Scientist: The target is a DUF1905 domain-containing protein from Bacteroidota: MSLKSKVFEVAVQGTHNLAIPDDIVLPFLEKGFKRVQVEASFEDKSITFHAALQKRHGSHFMMFSKNHQKALGIFPNDYFQLQFFEDTSKYGVEVPEEFNAVLYSDLDAHRIFESFTAGKKRGIIYMISRYKNSQTRIDKSILLCENLKKGIRENKDLLKPL

The starting minibinder is: GGDANLEAMSNQELFDYIKEEYADAGDFEQLLDHIYEDVMVVLNKRIEEGDEEAEEILKKVEEKFLQ

Predicted structure:
């Protein structure tokens, strides 16, 4: 059985921070998890996302982007619910099926992609995820893999035409 | 940590990395969900270890980009 927390209540502190109680975060940290999958709920809306567990000056917290705040429909003084789950994702984000399929079919591009930092990998994944159309995600994934094999490394250049 | 390449960077190098990635992305909220968190993990660990420069750098990032 995978680890999950009880549901607990939070509000945004500052502009982007969610303070996490010790009794919620410590079981995950004790098992060696540095990231979690999060379900956030407010009224009749819910979102799922992944986040790094942060600690500063002895206090535990996580980041909560304004994109997620808007998706959940919360404002600065709203209290809303979180629940933590084990992060089973390979890269700490949702990966489009199209990108996975293209990447795993191109062994040279896959090896180059895997050599990148975790953050760079996530940035590349987000570049593909932004396209709403499945065929576009396929085409851009192929383009990206070809550019990687040509030696292109800057994210801004990875989707430039061949 | 979590990312050995970031852990090897100086505090100034981490700041410059964020600036370069922001210039590439044009939108810090996109950057936050995929790169900035990893940089924060490194800087926050250094802050917990008493690195005052890391705290100054993180404050500069927050003031410049998190509004």
């Amino acid at each position: 059985m995978s680890l999950k927390s009880k549901v607990f209540e939070v509000a945004v502190q500052g502009t982007h921070n969610l303070a996490i109680p010790d009794d919620i975060v410590l079981p995950f940290l004790e098992k060696g998890f540095k990231r979690v999958q999060v379900e956030a709920s407010f009224e009749d809306k819910s979102i799922t996302f992944h986040a790094a567990l942060q600690k500063r000056h002895g206090s535990h917290f996580m980041m909560f982007s304004k994109n997620h705040q808007k998706a959940l429909g919360i404002f600065p003084n709203d209290y809303f619910q979180l629940q933590f789950f084990e992060d089973t994702s390979k890269y700490g984000v949702e990966v489009p099926e199209e990108f996975n399929a293209v990447l795993y079919s191109d062994l040279d591009a896959h090896r180059i992609f895997e050599s990148f930092t975790a953050g760079k990998k996530r940035g590349i994944i987000y570049m593909i995820s932004r396209y709403k159309n499945s065929q576009t995600r396929i085409d851009k994934s192929i383009l990206l893999c070809e550019n990687l094999k040509k030696g292109i490394r800057e994210n801004k250049d990875l989707l430039k035409p061949l | 940590g979590g990312d050995a390449n970031l852990e090897a960077m100086s505090n100034q190098e981490l700041f410059d990395y964020i600036k370069e990635e922001y210039a590439d992305a044009g939108d810090f909220e996109q950057l936050l969900d995929h790169i900035y968190e990893d940089v924060m993990v490194v800087l926050n660990k250094r802050i917990e270890e008493g690195d005052e420069e890391a705290e100054e750098i993180l404050k500069k990032v927050e003031e410049k980009f998190l509004q």

All structures and binding effects here are computed predictions, with no experimental measurement behind them.

Does the Asp24Asn + Leu32Glu mutant retain, exceed or fall short of the starting design's binding?

Colleague: It is predicted to fall short, so the start remains the incumbent. Asn24 loses the hydrogen bond to the backbone of target Lys156. Glu32 forms a salt bridge with target Arg130 but gives up leucine's packing against target His16, Met63 and Ser65. Either edit could be responsible.

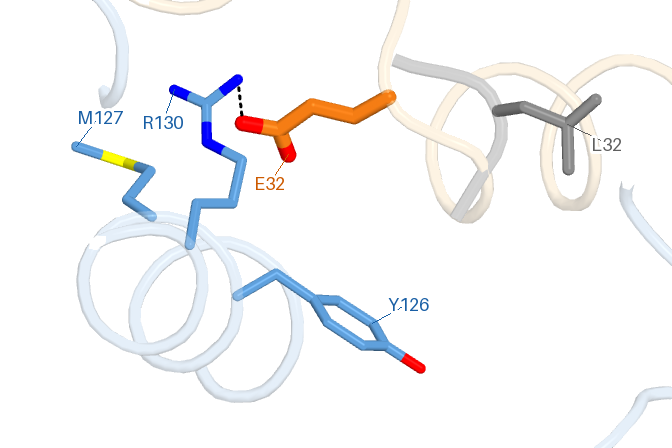
Leu32Glu, with the old binder laid onto the new pose, shows the old side chain in gray, the new in orange, and target Tyr126, Met127 and Arg130 in blue. Only one of the repeated predictions is pictured each time, with dashes for its possible hydrogen bonds; the description keeps to bonds found in a majority of the models.

Scientist: Would His34Asp + Gln67Ile be worth keeping?

Colleague: No, predicted binding declines sharply. His34, on the binder's second helix, rests against target Arg122, Gly123 and Tyr126, which the shorter aspartate hardly reaches. Ile67 finds target His16, but the binder shifts position.

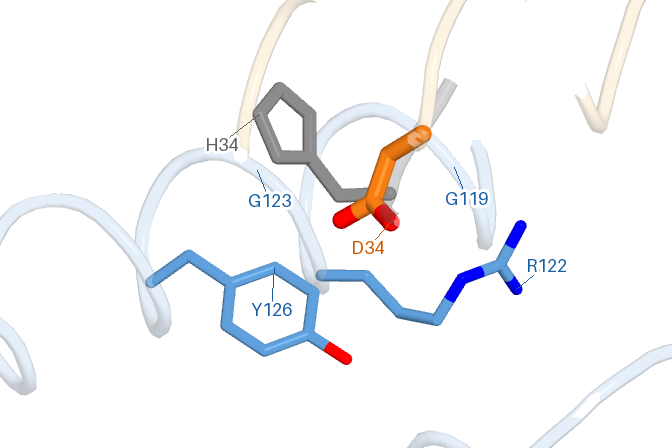
His34Asp is shown with target Gly119, Arg122, Gly123 and Tyr126.

Scientist: How would Leu58Phe change the interaction?

Colleague: It likely wouldn't change it, by prediction, so the incumbent stays. The larger side chain, on the third helix, lies against target Arg56, which leucine only grazed. Binder backbone hydrogen bonds to target Gln54 disappear, perhaps offsetting that gain.

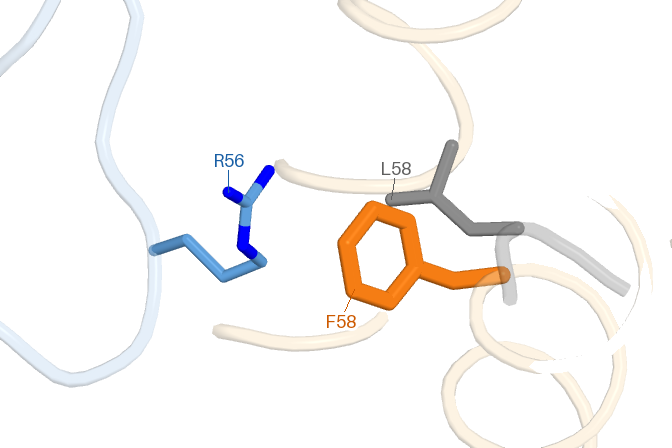
Leu58Phe is shown beside target Arg56.

Scientist: Briefly, what does Glu29Lys + Glu37Gln do to binding?

Colleague: It erodes predicted binding. Both sit on the second helix. Lys29 loses glutamate's hydrogen bonds to target His16 and the Lys66 backbone. Gln37 still bonds to the backbone of target Ala52 but, being neutral, cannot keep the salt bridge with target Arg35.

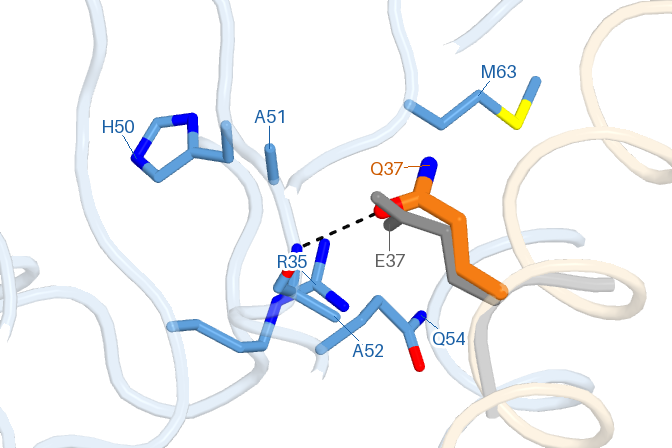
Glu37Gln is shown with target Arg35, Ala52, Gln54 and Met63.

Scientist: Does Glu29Trp match, beat or trail the incumbent?

Colleague: It trails far behind in the predictions. Tryptophan still touches target His16 but makes none of glutamate's hydrogen bonds. The binder moves and its Leu32 leaves target His16 and Ser65, so the cost may extend beyond the edited site.

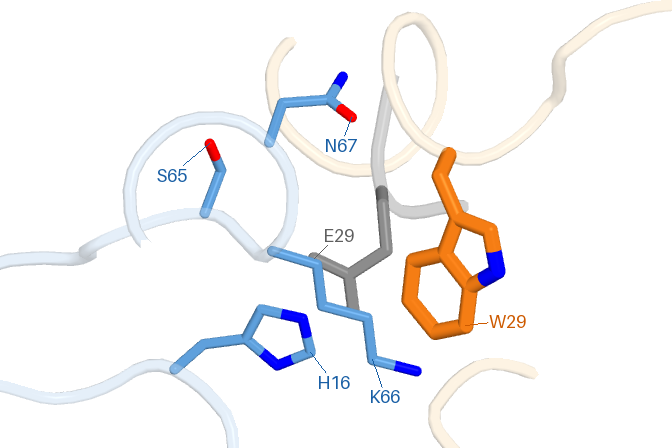
Glu29Trp is shown with target His16, Ser65, Lys66 and Asn67.

Scientist: If His34Leu + Ile35Gln were adopted, would it help?

Colleague: No, computed binding declines. Leu34 covers the same target residues as histidine, and Gln35 settles against target Gly119. Elsewhere, backbone hydrogen bonds to target Gln54 vanish and binder Asp24 approaches the like-charged target Glu154, which may explain more than the local contacts do.

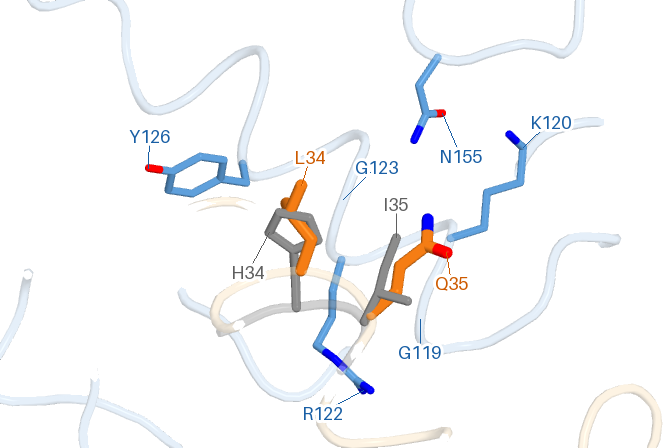
His34Leu + Ile35Gln is shown with target Gly119, Arg122, Gly123 and Tyr126.

Scientist: How would Glu48Trp + Gln67Arg affect the interaction?

Colleague: It is expected to weaken it. Glu48, late in the second helix, hydrogen-bonds to the backbone of target His57 and Gly58. Tryptophan offers only packing, against target Lys55 and Gly58. Arg67 makes little contact, and binder Glu29 loses its hydrogen bonds too.

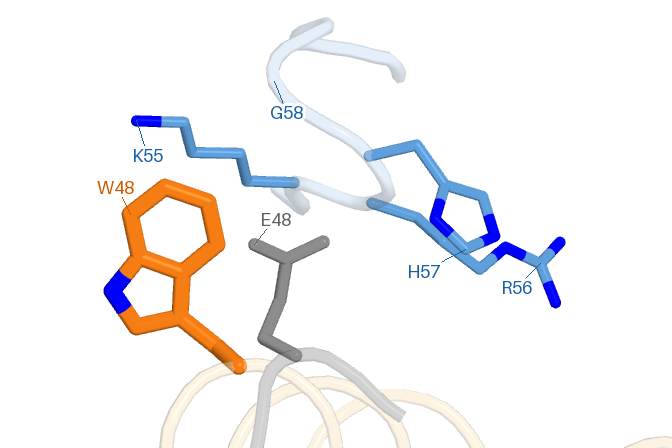
Glu48Trp is shown with target Lys55, Arg56, His57 and Gly58.

Scientist: Explain how Gly2Ser + Glu29Asp changes binding.

Colleague: It erodes modelled binding severely. Ser2 has no lasting target contact. Asp29 keeps the charge but is a carbon shorter, bonding to the backbone of target Lys66 and Asn67 while losing target His16. That uncompensated loss may matter, though the edits aren't separated.

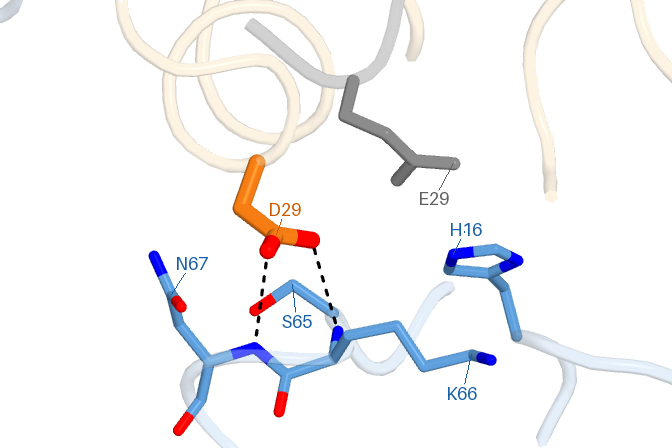
Glu29Asp is shown with target His16, Ser65, Lys66 and Asn67.

Scientist: Where does His34Asn + Val41Gly stand against the incumbent?

Colleague: Far short of it in predicted binding. Asn34 trades histidine's packing for contact with target Val93 and a backbone hydrogen bond to target Arg122. Gly41 loses target Gln54, and the binder repositions. Glycine may also loosen the second helix.

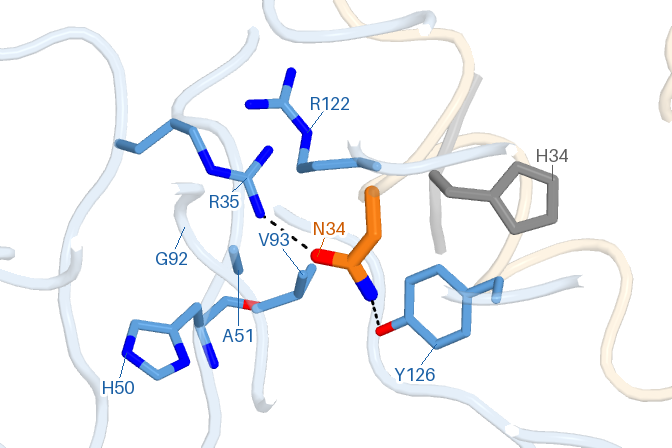
His34Asn is shown with target residues including Val93, Arg122 and Tyr126.

Scientist: Is Val39Ile worth adopting?

Colleague: No, predicted binding drops. Neither side chain at this second-helix position makes steady contact with the target, so the contacts don't explain the result.

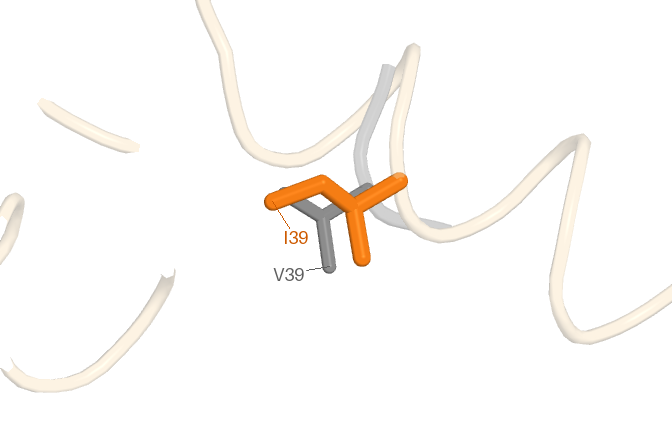
Val39Ile is shown with no target residue near enough to draw.

Scientist: What would Glu29Ser + Met40Gln do to the interaction?

Colleague: It is predicted to strengthen it, and this mutant becomes the incumbent. Met40 lay against target Phe61 and Met63, whereas glutamine's amide hydrogen-bonds to target Asn17 and Gln54. Ser29 gives up glutamate's bonds and only brushes target Asn67. The binder shifts, its Tyr17 reaching target Thr117 and its Glu21 pairing with target Lys120. The new polar contacts plausibly outweigh the losses, but neither edit can be credited alone.

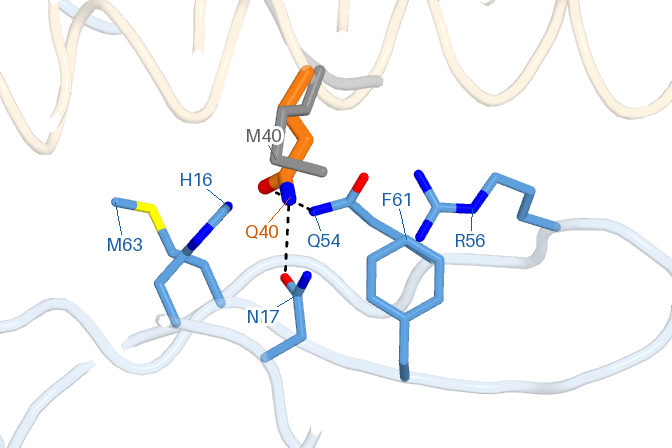
Met40Gln is shown with target Asn17, Gln54, Phe61 and Met63.

Scientist: How does Asn44Ser change binding?

Colleague: It boosts computed binding and is carried forward. Serine keeps asparagine's hydrogen bonds to target Gln54 and Arg56, while binder Ile47 gains packing against target His57, and binder Leu58 against target Arg56. The smaller side chain may let its neighbours settle closer.

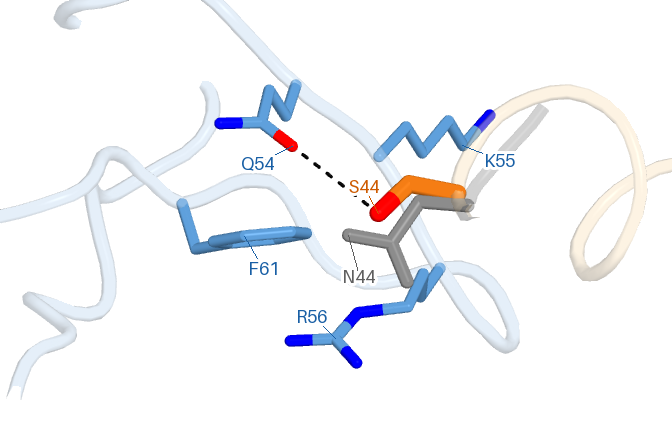
Asn44Ser is shown with target Gln54, Lys55, Arg56 and Phe61.

Scientist: Does Asp33Thr + Ile47Arg retain, exceed or fall short of the incumbent's binding?

Colleague: The prediction falls far short. Thr33 loses aspartate's hydrogen bond to target Asn67 and its contact with target Met63. Arg47 loses target His57 and puts a positive charge beside target Arg56, which may be unfavorable. Binder Tyr36 also lets go of target His16.

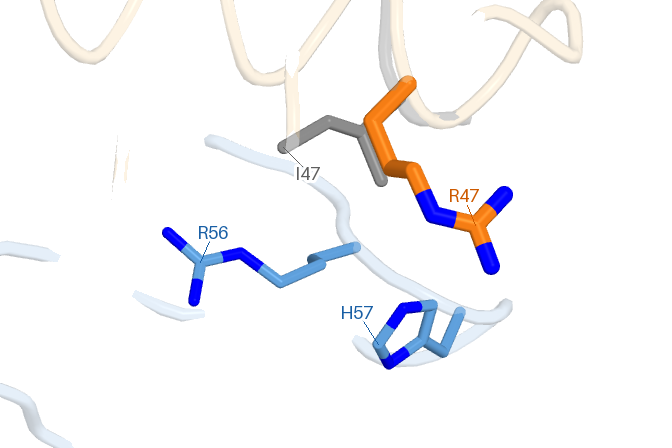
Ile47Arg is shown with target Arg56 and His57.

Scientist: Would Phe28Asn + Asp38Leu be worth keeping?

Colleague: Yes, predicted binding improves, and both edits join the incumbent. In the loop before the second helix, Phe28 touched target Met127, Asn155 and Lys156. Asn28 instead hydrogen-bonds to the backbone of target Tyr126 and rests against target Arg130. Leu38 surrenders a salt bridge with target Arg122 and lies against target Gly119, where aspartate made a hydrogen bond. The binder's N-terminus gains contacts too, so the source of the improvement is uncertain.

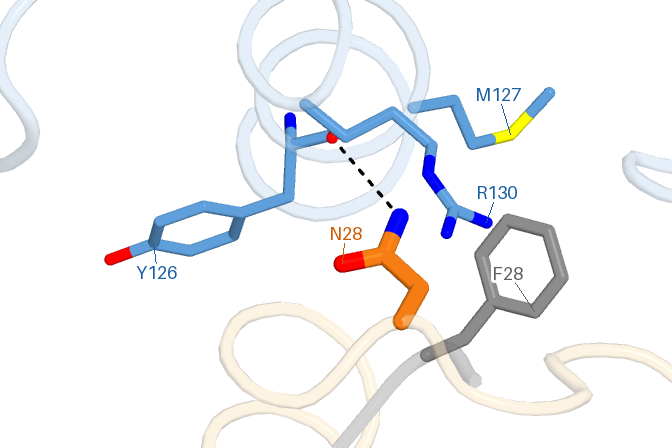
Phe28Asn is shown with target Tyr126, Met127 and Arg130, the old binder laid onto the new pose.

Scientist: How would Gln30Tyr + His34Phe alter the interaction?

Colleague: It would weaken the modelled interaction. Tyr30 keeps contact with target Tyr126 and adds target Asn67. Phe34 preserves histidine's packing, but its ring cannot hydrogen-bond to the backbone of target Gly119 and Gly123, as histidine does in the incumbent.

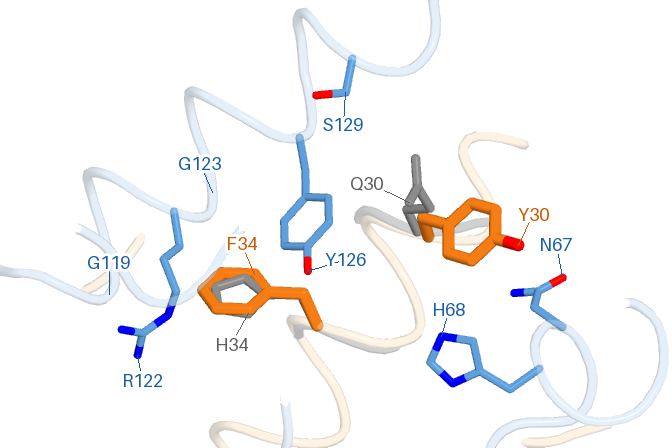
Gln30Tyr + His34Phe is shown with target Asn67, Gly119, Gly123 and Tyr126.

Scientist: Explain briefly what Glu48Gly does to binding.

Colleague: It erodes predicted binding. Glycine forfeits the salt bridge with target Lys55 and the hydrogen bonds to the backbone of target His57 and Gly58. Tryptophan also lost those backbone bonds, suggesting that this target loop favors a carboxylate.

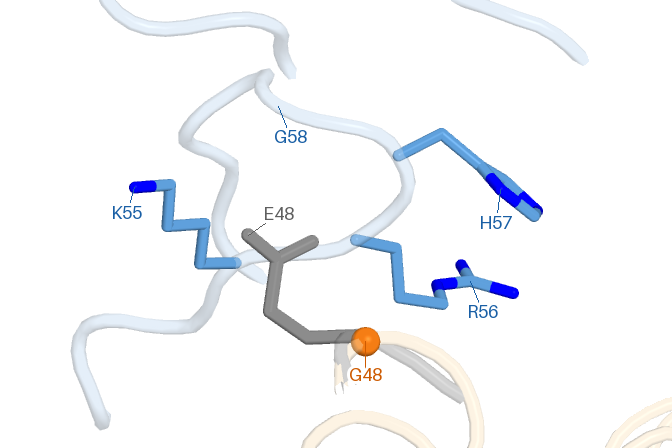
Glu48Gly is shown with target Lys55, Arg56, His57 and Gly58.

Scientist: Does Ser29Arg beat, match or trail the incumbent?

Colleague: It roughly matches it in the predictions, so serine stays. Arginine reaches far enough to lie against target Asn67, but binder Ser44 loses its hydrogen bond to target Arg56, possibly an even trade.

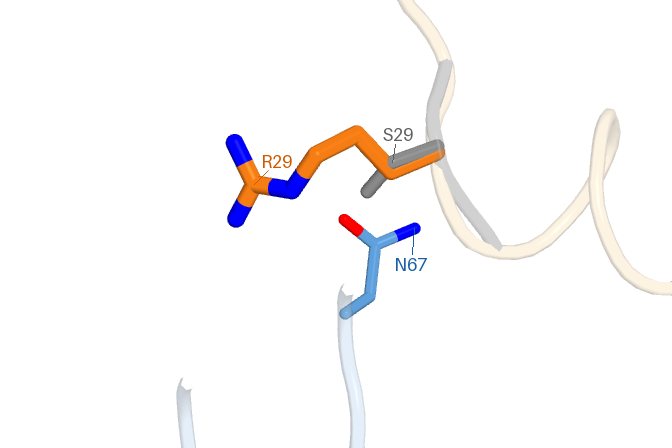
Ser29Arg is shown beside target Asn67.

Scientist: Would His34Phe be worth adopting alone?

Colleague: No, computed binding declines. Packing again survives while the hydrogen bonds to target Gly119 and Gly123 go, and binder Asn28 loses its bond to target Tyr126. With this edit isolated, the likely lesson is that histidine's ring nitrogens matter as well as its shape.

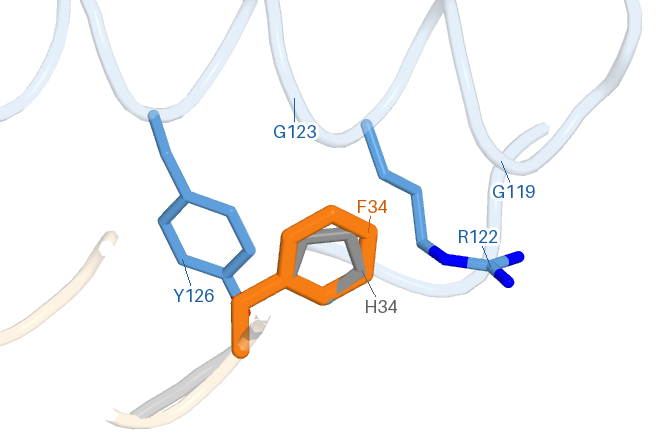
His34Phe is shown with target Gly119, Arg122, Gly123 and Tyr126.

Scientist: How would Glu37Asp + Leu66Phe change the interaction?

Colleague: It is predicted to weaken it. The shorter Asp37 bonds to target Gln54 but loses the salt bridge with target Arg35 and the bond to the backbone of target Ala52. Phe66, near the binder's end, extends its packing from target His16 to Thr15, Ser65 and Lys66. Lost reach at binder position 37 is a plausible cause, though it isn't isolated.

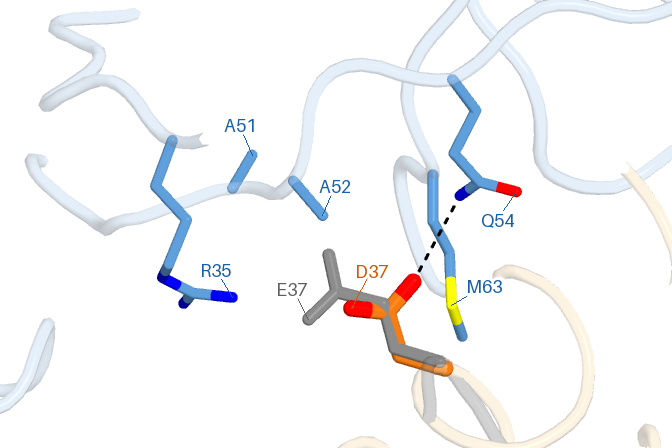
Glu37Asp is shown with target Arg35, Ala52, Gln54 and Met63.

Scientist: Which design is best overall?

Colleague: The one carrying Phe28Asn + Glu29Ser + Asp38Leu + Met40Gln + Asn44Ser. It is predicted to bind far better than the start, with a confidently modelled interface. Its sequence is: GGDANLEAMSNQELFDYIKEEYADAGDNSQLLDHIYELVQVVLSKRIEEGDEEAEEILKKVEEKFLQ

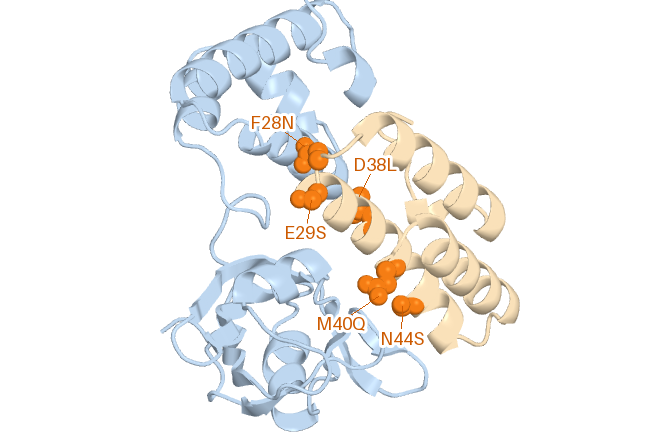
The final complex shows the target in pale blue, the binder in pale orange, and side chains that differ from the start as orange spheres.

Scientist: What does this target want from a binder?

Colleague: The predictions favor an interface carried by the binder's second helix, with polar side chains that reach the target's backbone. Binder His34 supplies both packing and hydrogen bonds along the target helix around Gly119 and Gly123. Long acidic side chains suit binder positions 37 and 48, pairing with target Arg35 and Lys55 while bonding to nearby backbone.

Between them, the predictions favor a small hydrogen-bonding serine at binder position 44. They also favor Gln40 with Ser29, and Asn28 with Leu38, though each is supported only as a pair. Binder Asp33 and Ile47 seem worth preserving, since replacing them together is very costly.

They disfavor replacing binder His34, removing the carboxylate at 48, and probably shortening or neutralizing Glu37. Extra packing from larger residues at binder positions 29 and 58 brings no predicted gain, and even a conservative edit without target contact, Val39Ile, can lower predicted binding.